The target is a WYL domain-containing protein from Bacillota.

Target sequence: MRIISKPIEMIAWFPTKNQPRPLRFRIQQPDESYQVVQVHRVQEVRKERLAGIDSFVFRCESEIDNQLQLYELKYLIRECRWLLYKM

Starting binder, a nanobody numbered sequentially along its chain: QVQLVESGGGLVQAEGSLRLSCLVSGDISALATMGWYRQAPGKQREFVARILVLGRKNYADSVRGRFTISKDNSKKTLYLQMGSLQPEDTAVYYCRLVDKPEYWGQGTQVTVSS

The two are predicted to dock like this:
């Protein structure tokens, strides 16, 4: 997978304990249209600290038009922002 | 500099099939989206199909079920498999890549005879 770190809009569930759970997000295309992606499965979650920035990284999969797509989402904890991290 | 080169056009009888190819040269970002447009004589260029960042495909209603867009990232090639072709599909077909800025190919002629 390649790092792309694109900001995205996320609907996530935040339980009272544990890390957030991403549910679905949308990505603005270069032509300013949007693509909506349901997060079908989270395979792994890891906490990272890079350059003093704490984040959760989610290894995800979704079936899109009958093809399995693997990608990573990143949640920047202090900034409360989500990225499409790798794909 | 990004260049797009289409191939695979030609003359085909109604109900026939063609596969168009678009070879991409140059560096493109992982966020680039690619698609096909067409322009019939005397008409405006119209959308045919596109493939989005995470592989979602969109089709114009007039071609849904008959055409299939795909890409091979290792070959830097976008494809359009066209089936059940009709005379109304006659047009110049253009490859488009959107990666700020957008790029267009030179077009390839598809002619469907009855």
């Amino acid at each position: 997978m390649r790092i792309i770190s694109k900001p995205i809009e996320m609907i996530a569930w935040f339980p009272t304990k544990n890390q957030p759970r991403p549910l679905r997000f949308r990505i603005q295309q270069p032509d300013e249209s949007y693509q909506v992606v349901q997060v079908h499965r989270v395979q792994e979650v890891r906490k990272e600290r890079l350059a003093g920035i704490d984040s959760f990284v989610f290894r995800c999969e979704s079936e899109i038009d009958n093809q399995l797509q693997l990608y990573e989402l990143k949640y920047l904890i202090r900034e409360c922002r989500w990225l499409l991290y790798k794909m | 500099q990004v260049q797009l080169v289409e191939s695979g056009g030609g003359l085909v009888q109604a109900e026939g099939s063609l596969r168009l190819s678009c070879l991409v040269s140059g560096d493109i970002s992982a966020l680039a989206t690619m698609g096909w447009y067409r322009q019939a004589p005397g008409k405006q260029r119209e959308f045919v199909a596109r493939i989005l960042v995470l592989g979602r495909k969109n089709y114009a209603d007039s071609v849904r079920g008959r055409f299939t867009i795909s890409k091979d990232n290792s070959k830097k090639t976008l494809y359009l498999q066209m089936g059940s072709l009709q005379p109304e599909d006659t047009a110049v077909y253009y490859c488009r890549l959107v990666d700020k800025p957008e790029y267009w190919g030179q077009g390839t002629q598809v002619t469907v005879s009855s």

All the structures and binding outcomes here come from computation, and none has been measured.

## Mutant 1: position 52

Predicted affinity for the target drops after mutating the binder's leucine 52 to phenylalanine. Leu52, in CDR2, rests against the target's Gln29, and the mutant has no reliable binding pose. A rigid aromatic ring may be too bulky for that spot. The starting sequence remains the parent.

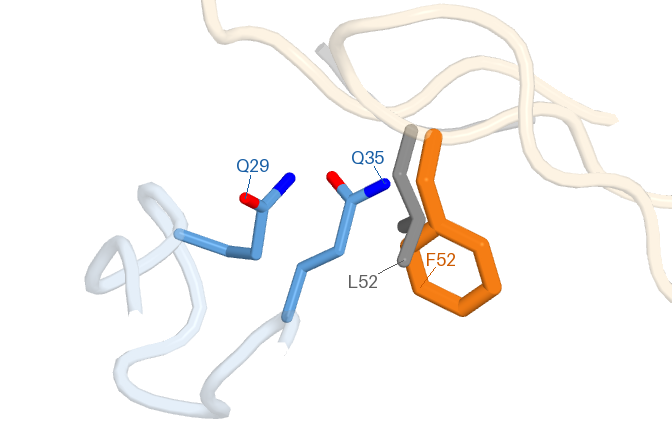
Leucine 52 to phenylalanine beside the target's Gln29 and Gln35, with the old side chain in gray, the new one in orange and target residues in blue. These views use one predicted model apiece and draw its polar contacts as dashes; the text counts only contacts that most of the models share.

## Mutant 2: positions 54 and 55

Changing leucine 54 to threonine and glycine 55 to glutamine greatly weakens predicted binding. Leu54 sits against a hydrophobic patch formed by the target's Phe25, Val37, Tyr71 and Met87, while Gly55 only grazes its Ile64 and Asp65. The mutant finds no settled position. Shorter, polar threonine probably covers the patch poorly, though the glutamine could also contribute.

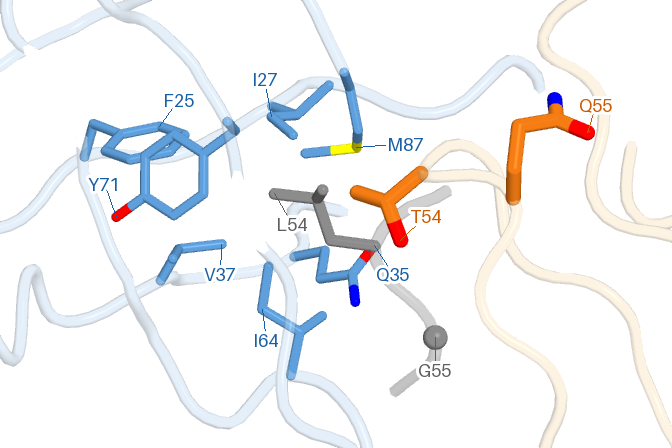
Leucine 54 to threonine and glycine 55 to glutamine, with target residues including Phe25, Val37, Tyr71 and Met87.

## Mutant 3: positions 30 and 31

If alanine 30 to tryptophan and leucine 31 to isoleucine are tested together, the mutant is expected to trail the parent sequence. In CDR1, Ala30 brushes the target's Ile4 and Met87, and Leu31 leans on its Ile4 and Lys6. The new pose is uncertain, so either tryptophan's bulk or isoleucine's different branching could be responsible.

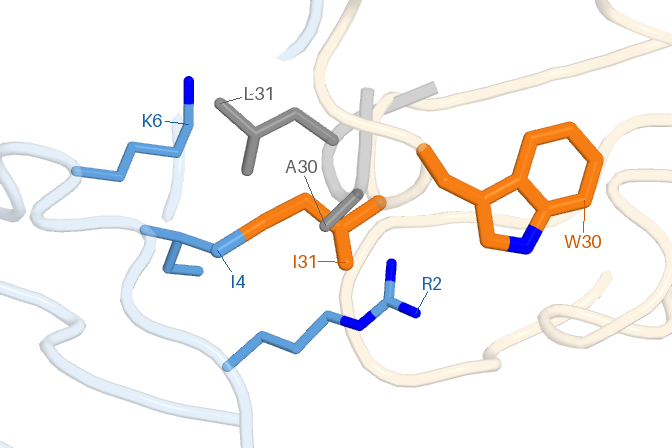
Alanine 30 to tryptophan and leucine 31 to isoleucine near the target's Arg2, Ile4 and Lys6.

## Mutant 4: position 55

With glycine 55 to asparagine, the binder may well hold the target more avidly, according to the prediction. Glycine has no side chain to offer, whereas Asn55 lies against the target's Gln69 and hydrogen bonds to it. Amides pair well because each can both donate and accept a hydrogen bond. Nearby, the binder's Leu54 gains contact with the target's Ile64, and its Arg56 gains a hydrogen bond to the target's Gln35. This mutant becomes the parent sequence.

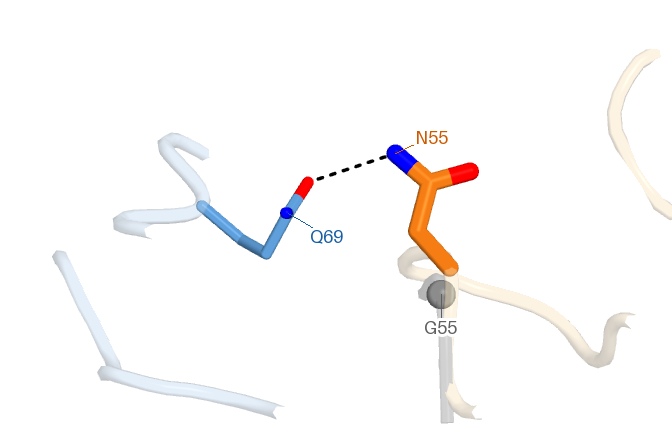
Glycine 55 to asparagine beside the target's Gln69.

## Mutant 5: positions 53, 54, 98 and 99

Modelled binding with valine 53 to glutamate, leucine 54 to valine, valine 98 to phenylalanine and aspartate 99 to glycine worsens sharply. In the parent sequence, Val53 contacts the target's Gln29 and Met87, and Leu54 covers the hydrophobic patch. In CDR3, Val98 meets the target's Pro30 and Asp31, while Asp99 hardly reaches that proline. No dependable pose emerges. Putting a charge beside methionine and shortening the leucine are both plausible costs.

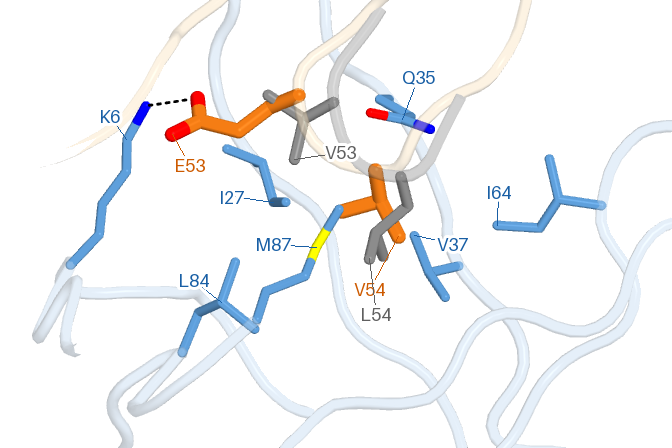
Valine 53 to glutamate and leucine 54 to valine, with target residues including Ile27, Val37, Ile64 and Met87.

## Mutant 6: positions 52, 55, 57 and 98

Computed affinity after leucine 52 to glutamine, asparagine 55 to tyrosine, lysine 57 to glutamine and valine 98 to isoleucine is much reduced. Tyrosine removes the amide that pairs with the target's Gln69. The other mutations alter residues touching its Gln29, Asp65, Pro30 and Asp31, although Lys57 bonds to Asp65 through its backbone, which glutamine could also do. Without a trustworthy pose, the cause stays open.

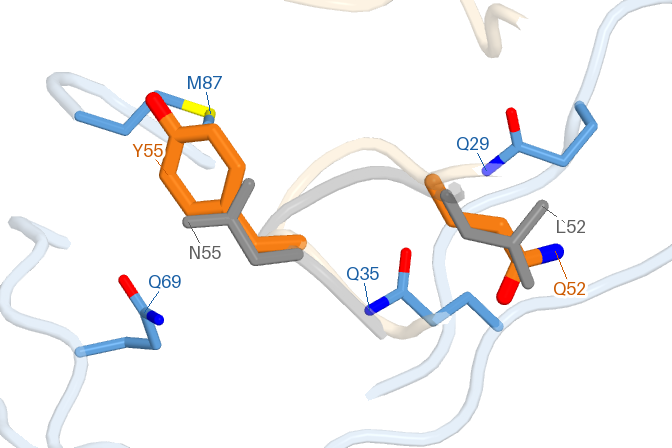
Asparagine 55 to tyrosine and leucine 52 to glutamine near the target's Gln29, Gln35 and Gln69.

## Mutant 7: positions 52 and 56

Mutating leucine 52 to threonine and arginine 56 to alanine is predicted to weaken binding severely. Arg56 lies along the target's Gln35 and Ile64 and hydrogen bonds to Gln35 and the backbone of Val36. Alanine cannot supply those side-chain bonds, and threonine offers the target's Gln29 less surface than leucine does. The mutant cannot be placed reliably, perhaps because both contacts shrink with nothing to compensate.

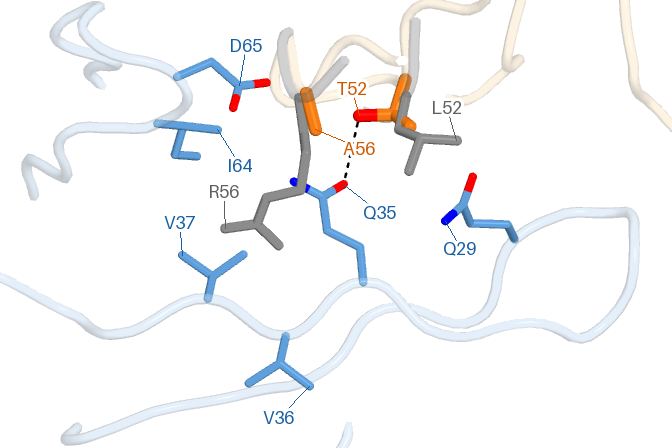
Arginine 56 to alanine and leucine 52 to threonine near the target's Gln29, Gln35, Val36 and Ile64.

## Mutant 8: positions 31, 33, 52 and 53

If leucine 31 to valine, threonine 33 to isoleucine, leucine 52 to threonine and valine 53 to isoleucine are tested together, the prediction puts them ahead of the parent sequence. Ile33 spans the target's Gln29, Pro30 and Asp31, where threonine touches only Gln29. Ile53 adds the target's Ile27 and keeps Gln29 and Met87, although its backbone bond to Gln35 goes.

Val31 keeps the target's Ile4 but loses Lys6, Thr52 still meets its Gln29, and the binder's Ala30 now contacts its Arg2. Extra hydrophobic surface from the isoleucines is a plausible explanation, though no mutation is isolated. All four enter the parent sequence.

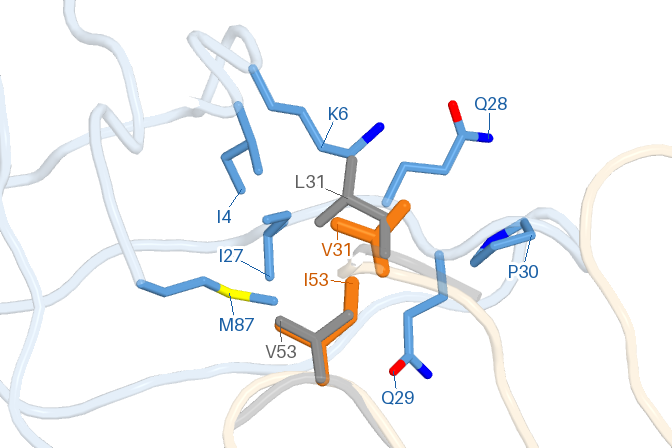
Valine 53 to isoleucine and leucine 31 to valine, with target residues including Ile4, Lys6, Ile27, Gln29 and Met87.

## Mutant 9: positions 33, 53, 57 and 99

With isoleucine 33 to aspartate, isoleucine 53 to lysine, lysine 57 to arginine and aspartate 99 to threonine, the binder is expected to bind far less avidly. No convincing pose remains. Aspartate could repel the target's Asp31, and lysine brings a charge toward its nonpolar Ile27 and Met87. The other two mutations look milder, involving a backbone bond and a marginal contact.

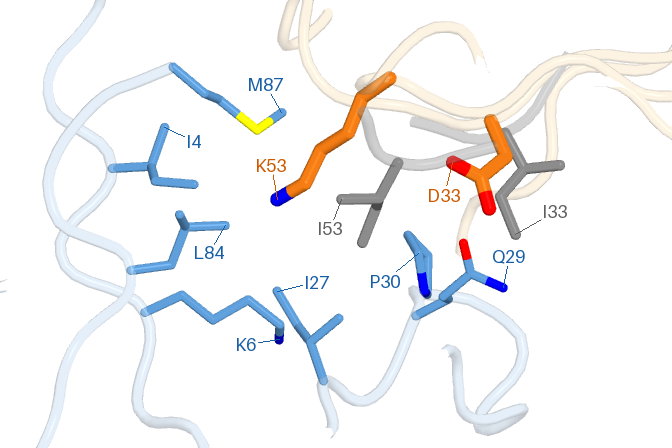
Isoleucine 53 to lysine and isoleucine 33 to aspartate, overlaid on the parent's pose near the target's Ile27, Gln29, Pro30 and Met87.

## Mutant 10: positions 29 and 33

Predicted binding with serine 29 to asparagine and isoleucine 33 to asparagine worsens greatly, and the pose becomes uncertain. The binder's Ser29 only skims the target's Arg2, while Ile33 covers its Gln29, Pro30 and Asp31. A polar amide probably suits the proline ring less well than isoleucine does, but either mutation could be at fault.

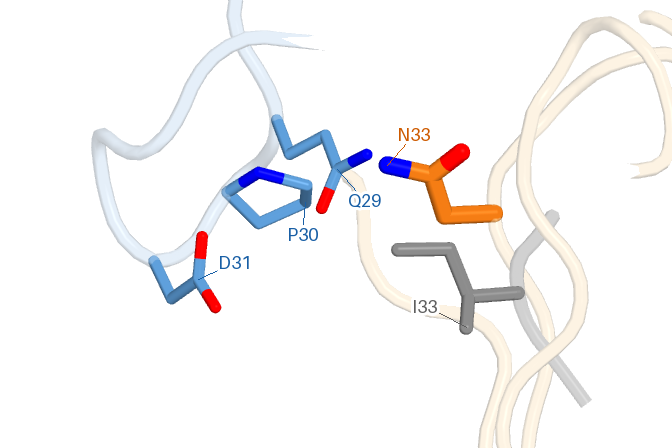
Isoleucine 33 to asparagine beside the target's Gln29, Pro30 and Asp31.

## Mutant 11: positions 52 and 55

Modelled affinity after threonine 52 to proline and asparagine 55 to alanine falls steeply. Pro52 scarcely reaches the target's Gln29, and Ala55 touches its Gln35 in place of bonding to Gln69. The binder's Ile53 trades the target's Ile27 for Pro30, and Arg56 loses its packing against the target's Gln35 and its bond to Val36. New contacts with the target's Leu84 and Asp65 apparently fail to compensate. Proline's constrained backbone and the lost amide may both matter.

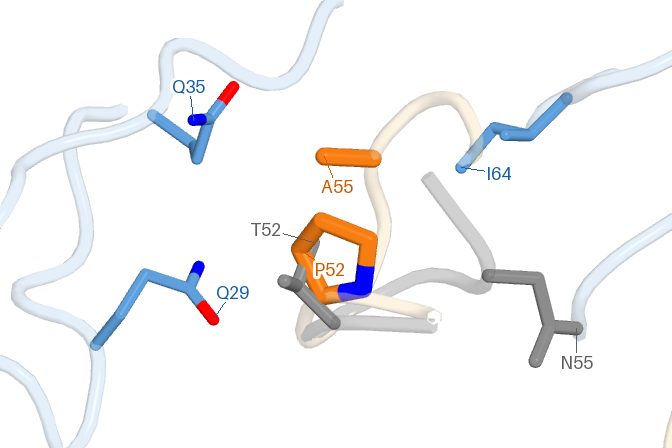
Asparagine 55 to alanine and threonine 52 to proline near the target's Gln29, Gln35 and Ile64, with the old binder overlaid on the new pose.

## Mutant 12: positions 29 and 98

Changing serine 29 to leucine and valine 98 to isoleucine weakens computed binding considerably. Leucine puts a larger, nonpolar group near the target's Arg2, and isoleucine adds a carbon where Val98 already meets its Pro30 and Asp31. Crowding is possible at either site, but the pose is too uncertain to tell.

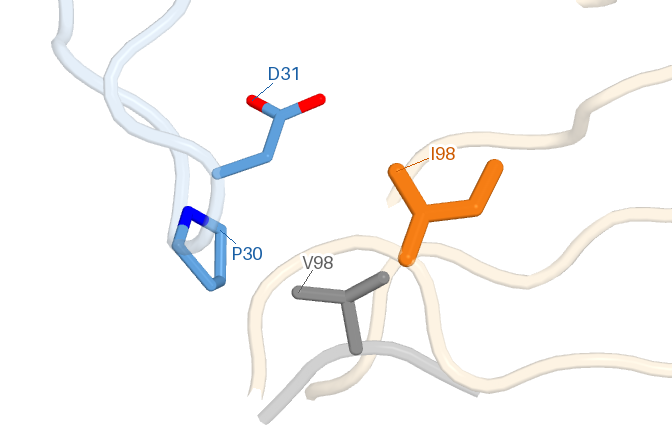
Valine 98 to isoleucine, overlaid on the parent's pose beside the target's Pro30 and Asp31.

## Mutant 13: positions 56 and 99

If arginine 56 to serine and aspartate 99 to tyrosine are tested, they are expected to finish far behind the parent sequence. Ser56 keeps contact with the target's Gln35 but loses Ile64 and the bond to the Val36 backbone. Tyr99, like aspartate, only grazes the target's Pro30.

Elsewhere, the binder's Ile53 swaps the target's Ile27 for Lys6 and Pro30, Leu54 swaps Val37 for Phe25, and Val98 loses Asp31. Arginine's bond goes unreplaced, though these shifts do not clearly explain so large a drop.

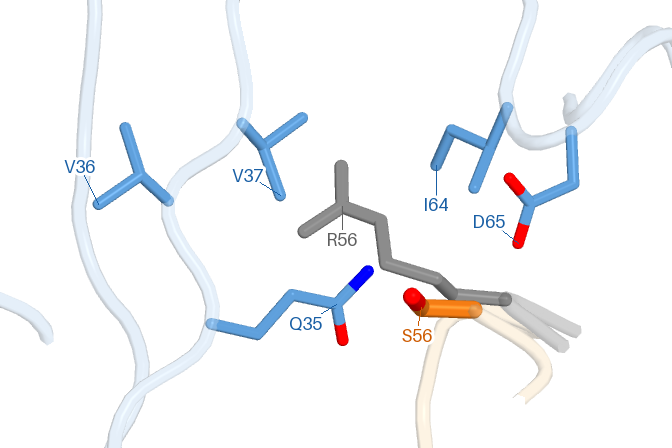
Arginine 56 to serine near the target's Gln35, Val36, Ile64 and Asp65.

## Mutant 14: positions 30, 33, 53 and 55

With alanine 30 to proline, isoleucine 33 to phenylalanine, isoleucine 53 to threonine and asparagine 55 to isoleucine, the binder is predicted to hold the target much less avidly. Proline constrains CDR1 near the target's Arg2, and phenylalanine adds bulk by its Pro30. Threonine brings polarity toward the target's Ile27 and Met87, while Ile55 has no side-chain hydrogen bond to offer its Gln69. Any of these could explain the lack of a settled pose.

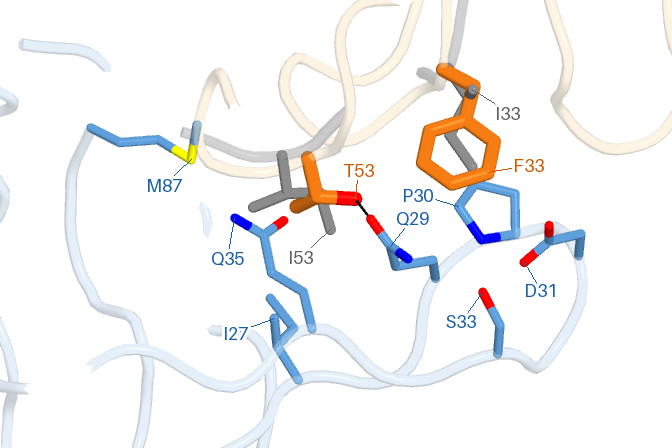
Isoleucine 53 to threonine and isoleucine 33 to phenylalanine, with target residues including Ile27, Gln29, Pro30 and Met87.

## Mutant 15: positions 28, 53, 57 and 99

Computed binding with isoleucine 28 to tyrosine, isoleucine 53 to leucine, lysine 57 to tyrosine and aspartate 99 to valine worsens sharply. Leucine keeps the hydrophobic character facing the target's Ile27 and Met87 but changes the shape. Tyr57 removes a positive charge near the target's Asp65, and the binder's Ile28 and Asp99 have only glancing contacts to lose. With no reliable pose, the effects cannot be separated.

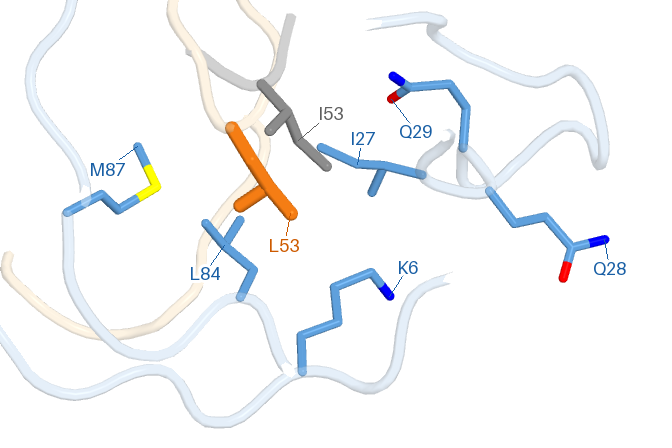
Isoleucine 53 to leucine, with target residues including Ile27, Gln29, Leu84 and Met87.

## Mutant 16: position 29

Predicted affinity after serine 29 to valine is greatly reduced, and the binder has no clear placement. Ser29's faint contact with the target's Arg2 does not explain this. Since the mutants carrying asparagine or leucine here also fare badly, a small residue may help CDR1 keep its shape.

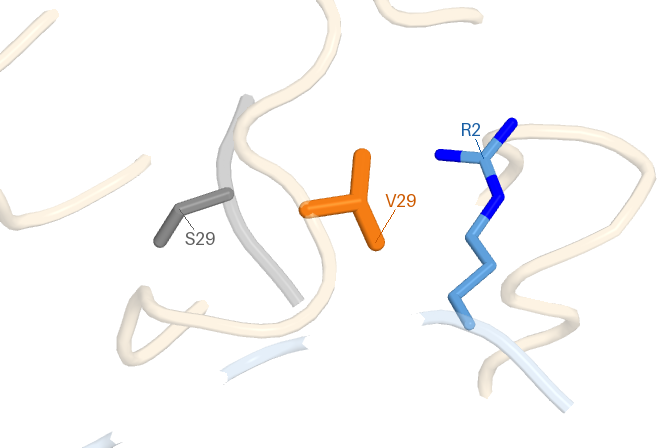
Serine 29 to valine near the target's Arg2.

## Mutant 17: positions 33 and 53

Reverting isoleucine 33 to threonine and isoleucine 53 to valine markedly weakens modelled binding and leaves the pose in doubt. This undoes half of mutant 8 while keeping Val31 and Thr52. At least one isoleucine therefore matters in this sequence, probably through its fuller coverage of the target's Pro30 or Ile27.

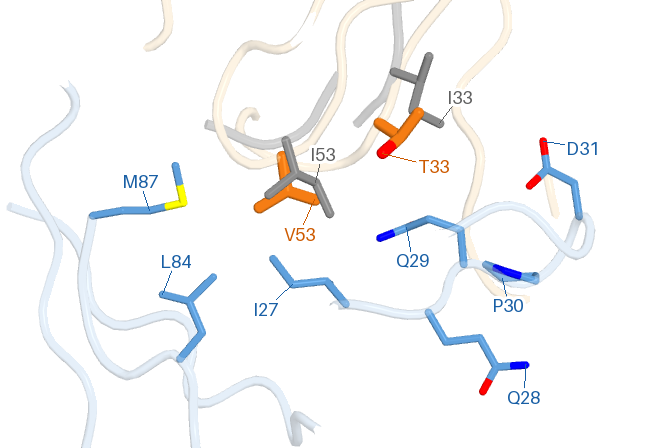
Isoleucine 53 to valine and isoleucine 33 to threonine near the target's Ile27, Gln29, Pro30 and Asp31.

## Mutant 18: position 53

If isoleucine 53 to histidine is tested, it is expected to land far behind the parent sequence. Ile53 nestles among the target's Ile27, Gln29 and Met87, and the mutant has no dependable pose. A flat, polar ring probably fits this largely nonpolar site poorly.

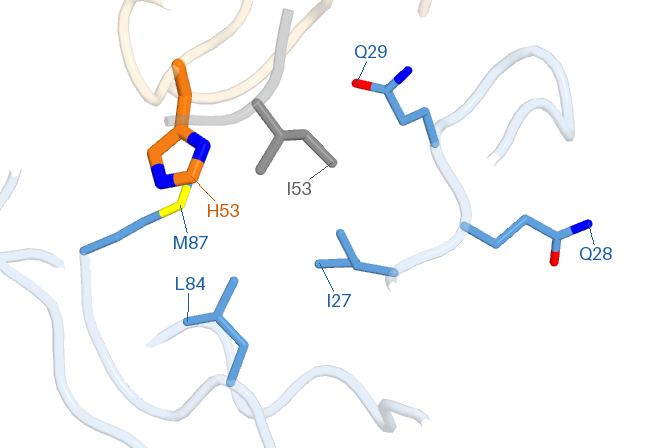
Isoleucine 53 to histidine, overlaid on the parent's pose near the target's Ile27, Gln29 and Met87.

## Mutant 19: positions 56 and 58

With arginine 56 to alanine and asparagine 58 to glutamine, the prediction is that the binder may well grip the target more avidly. Ala56 retains contact with the target's Gln35 but gives up Ile64 and the Val36 bond. Asn58 has no stable contact, whereas glutamine, one carbon longer, hydrogen bonds to the backbone of the target's Tyr34. The binder's Thr52 gains the target's Gln35, Leu54 gains Phe25, and Ile53 exchanges Ile27 for Lys6.

Mutants 7 and 13 also remove Arg56 and fare badly, so the new bond may be what compensates, although their other residues differ too. Both mutations are kept.

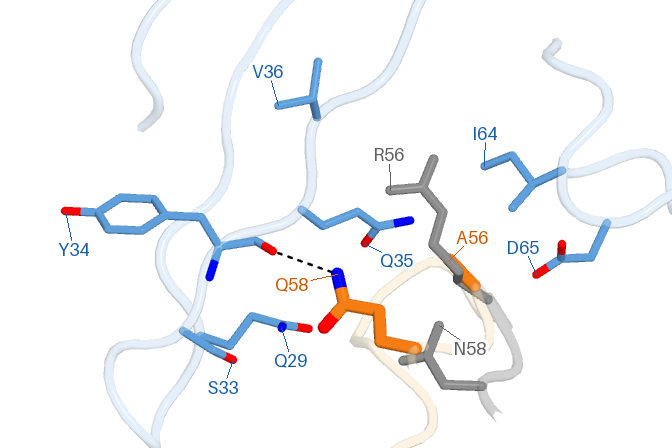
Arginine 56 to alanine and asparagine 58 to glutamine near the target's Tyr34, Gln35, Val36 and Ile64.

## What the target wants

Mutant 19 is the best design overall, with a confidently modelled interface and much stronger predicted binding than the starting nanobody.

Final sequence: QVQLVESGGGLVQAEGSLRLSCLVSGDISAVAIMGWYRQAPGKQREFVARITILNAKQYADSVRGRFTISKDNSKKTLYLQMGSLQPEDTAVYYCRLVDKPEYWGQGTQVTVSS

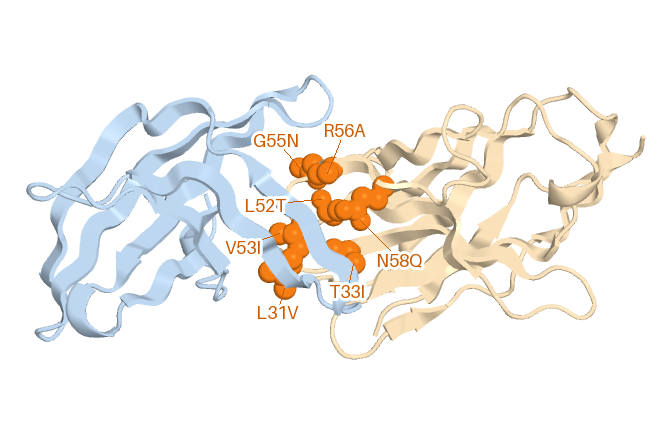
The final complex, with the target in pale blue, the binder in pale orange and side chains that differ from the start as orange spheres.

The predictions favor an aliphatic core centered on CDR2. The binder's Leu54 covers the target's Phe25, Ile27, Val37, Tyr71 and Met87, and Ile53 meets its Lys6, Gln29, Pro30 and Met87. The binder's Ile33 and Val98 both rest on the target's Pro30 and Asp31, while Ala30 and Val31 touch its Arg2 and Ile4.

Around that core, they favor polar groups that can reach a partner. The binder's Asn55 bonds to the target's Gln69, Gln58 to the Tyr34 backbone, Thr52 to Gln35, and the backbone of Lys57 to Asp65. The binder's Arg50, never varied, forms a salt bridge with the target's Asp31. Alanine at binder position 56 is favored only alongside Gln58.

The clearest things to avoid in the binder are phenylalanine at 52, histidine at 53 and valine at 29, each unfavorable on its own. Combined mutants suggest, less firmly, keeping charged or polar side chains out of 33 and 53, leaving Leu54 at full length and preserving asparagine at 55.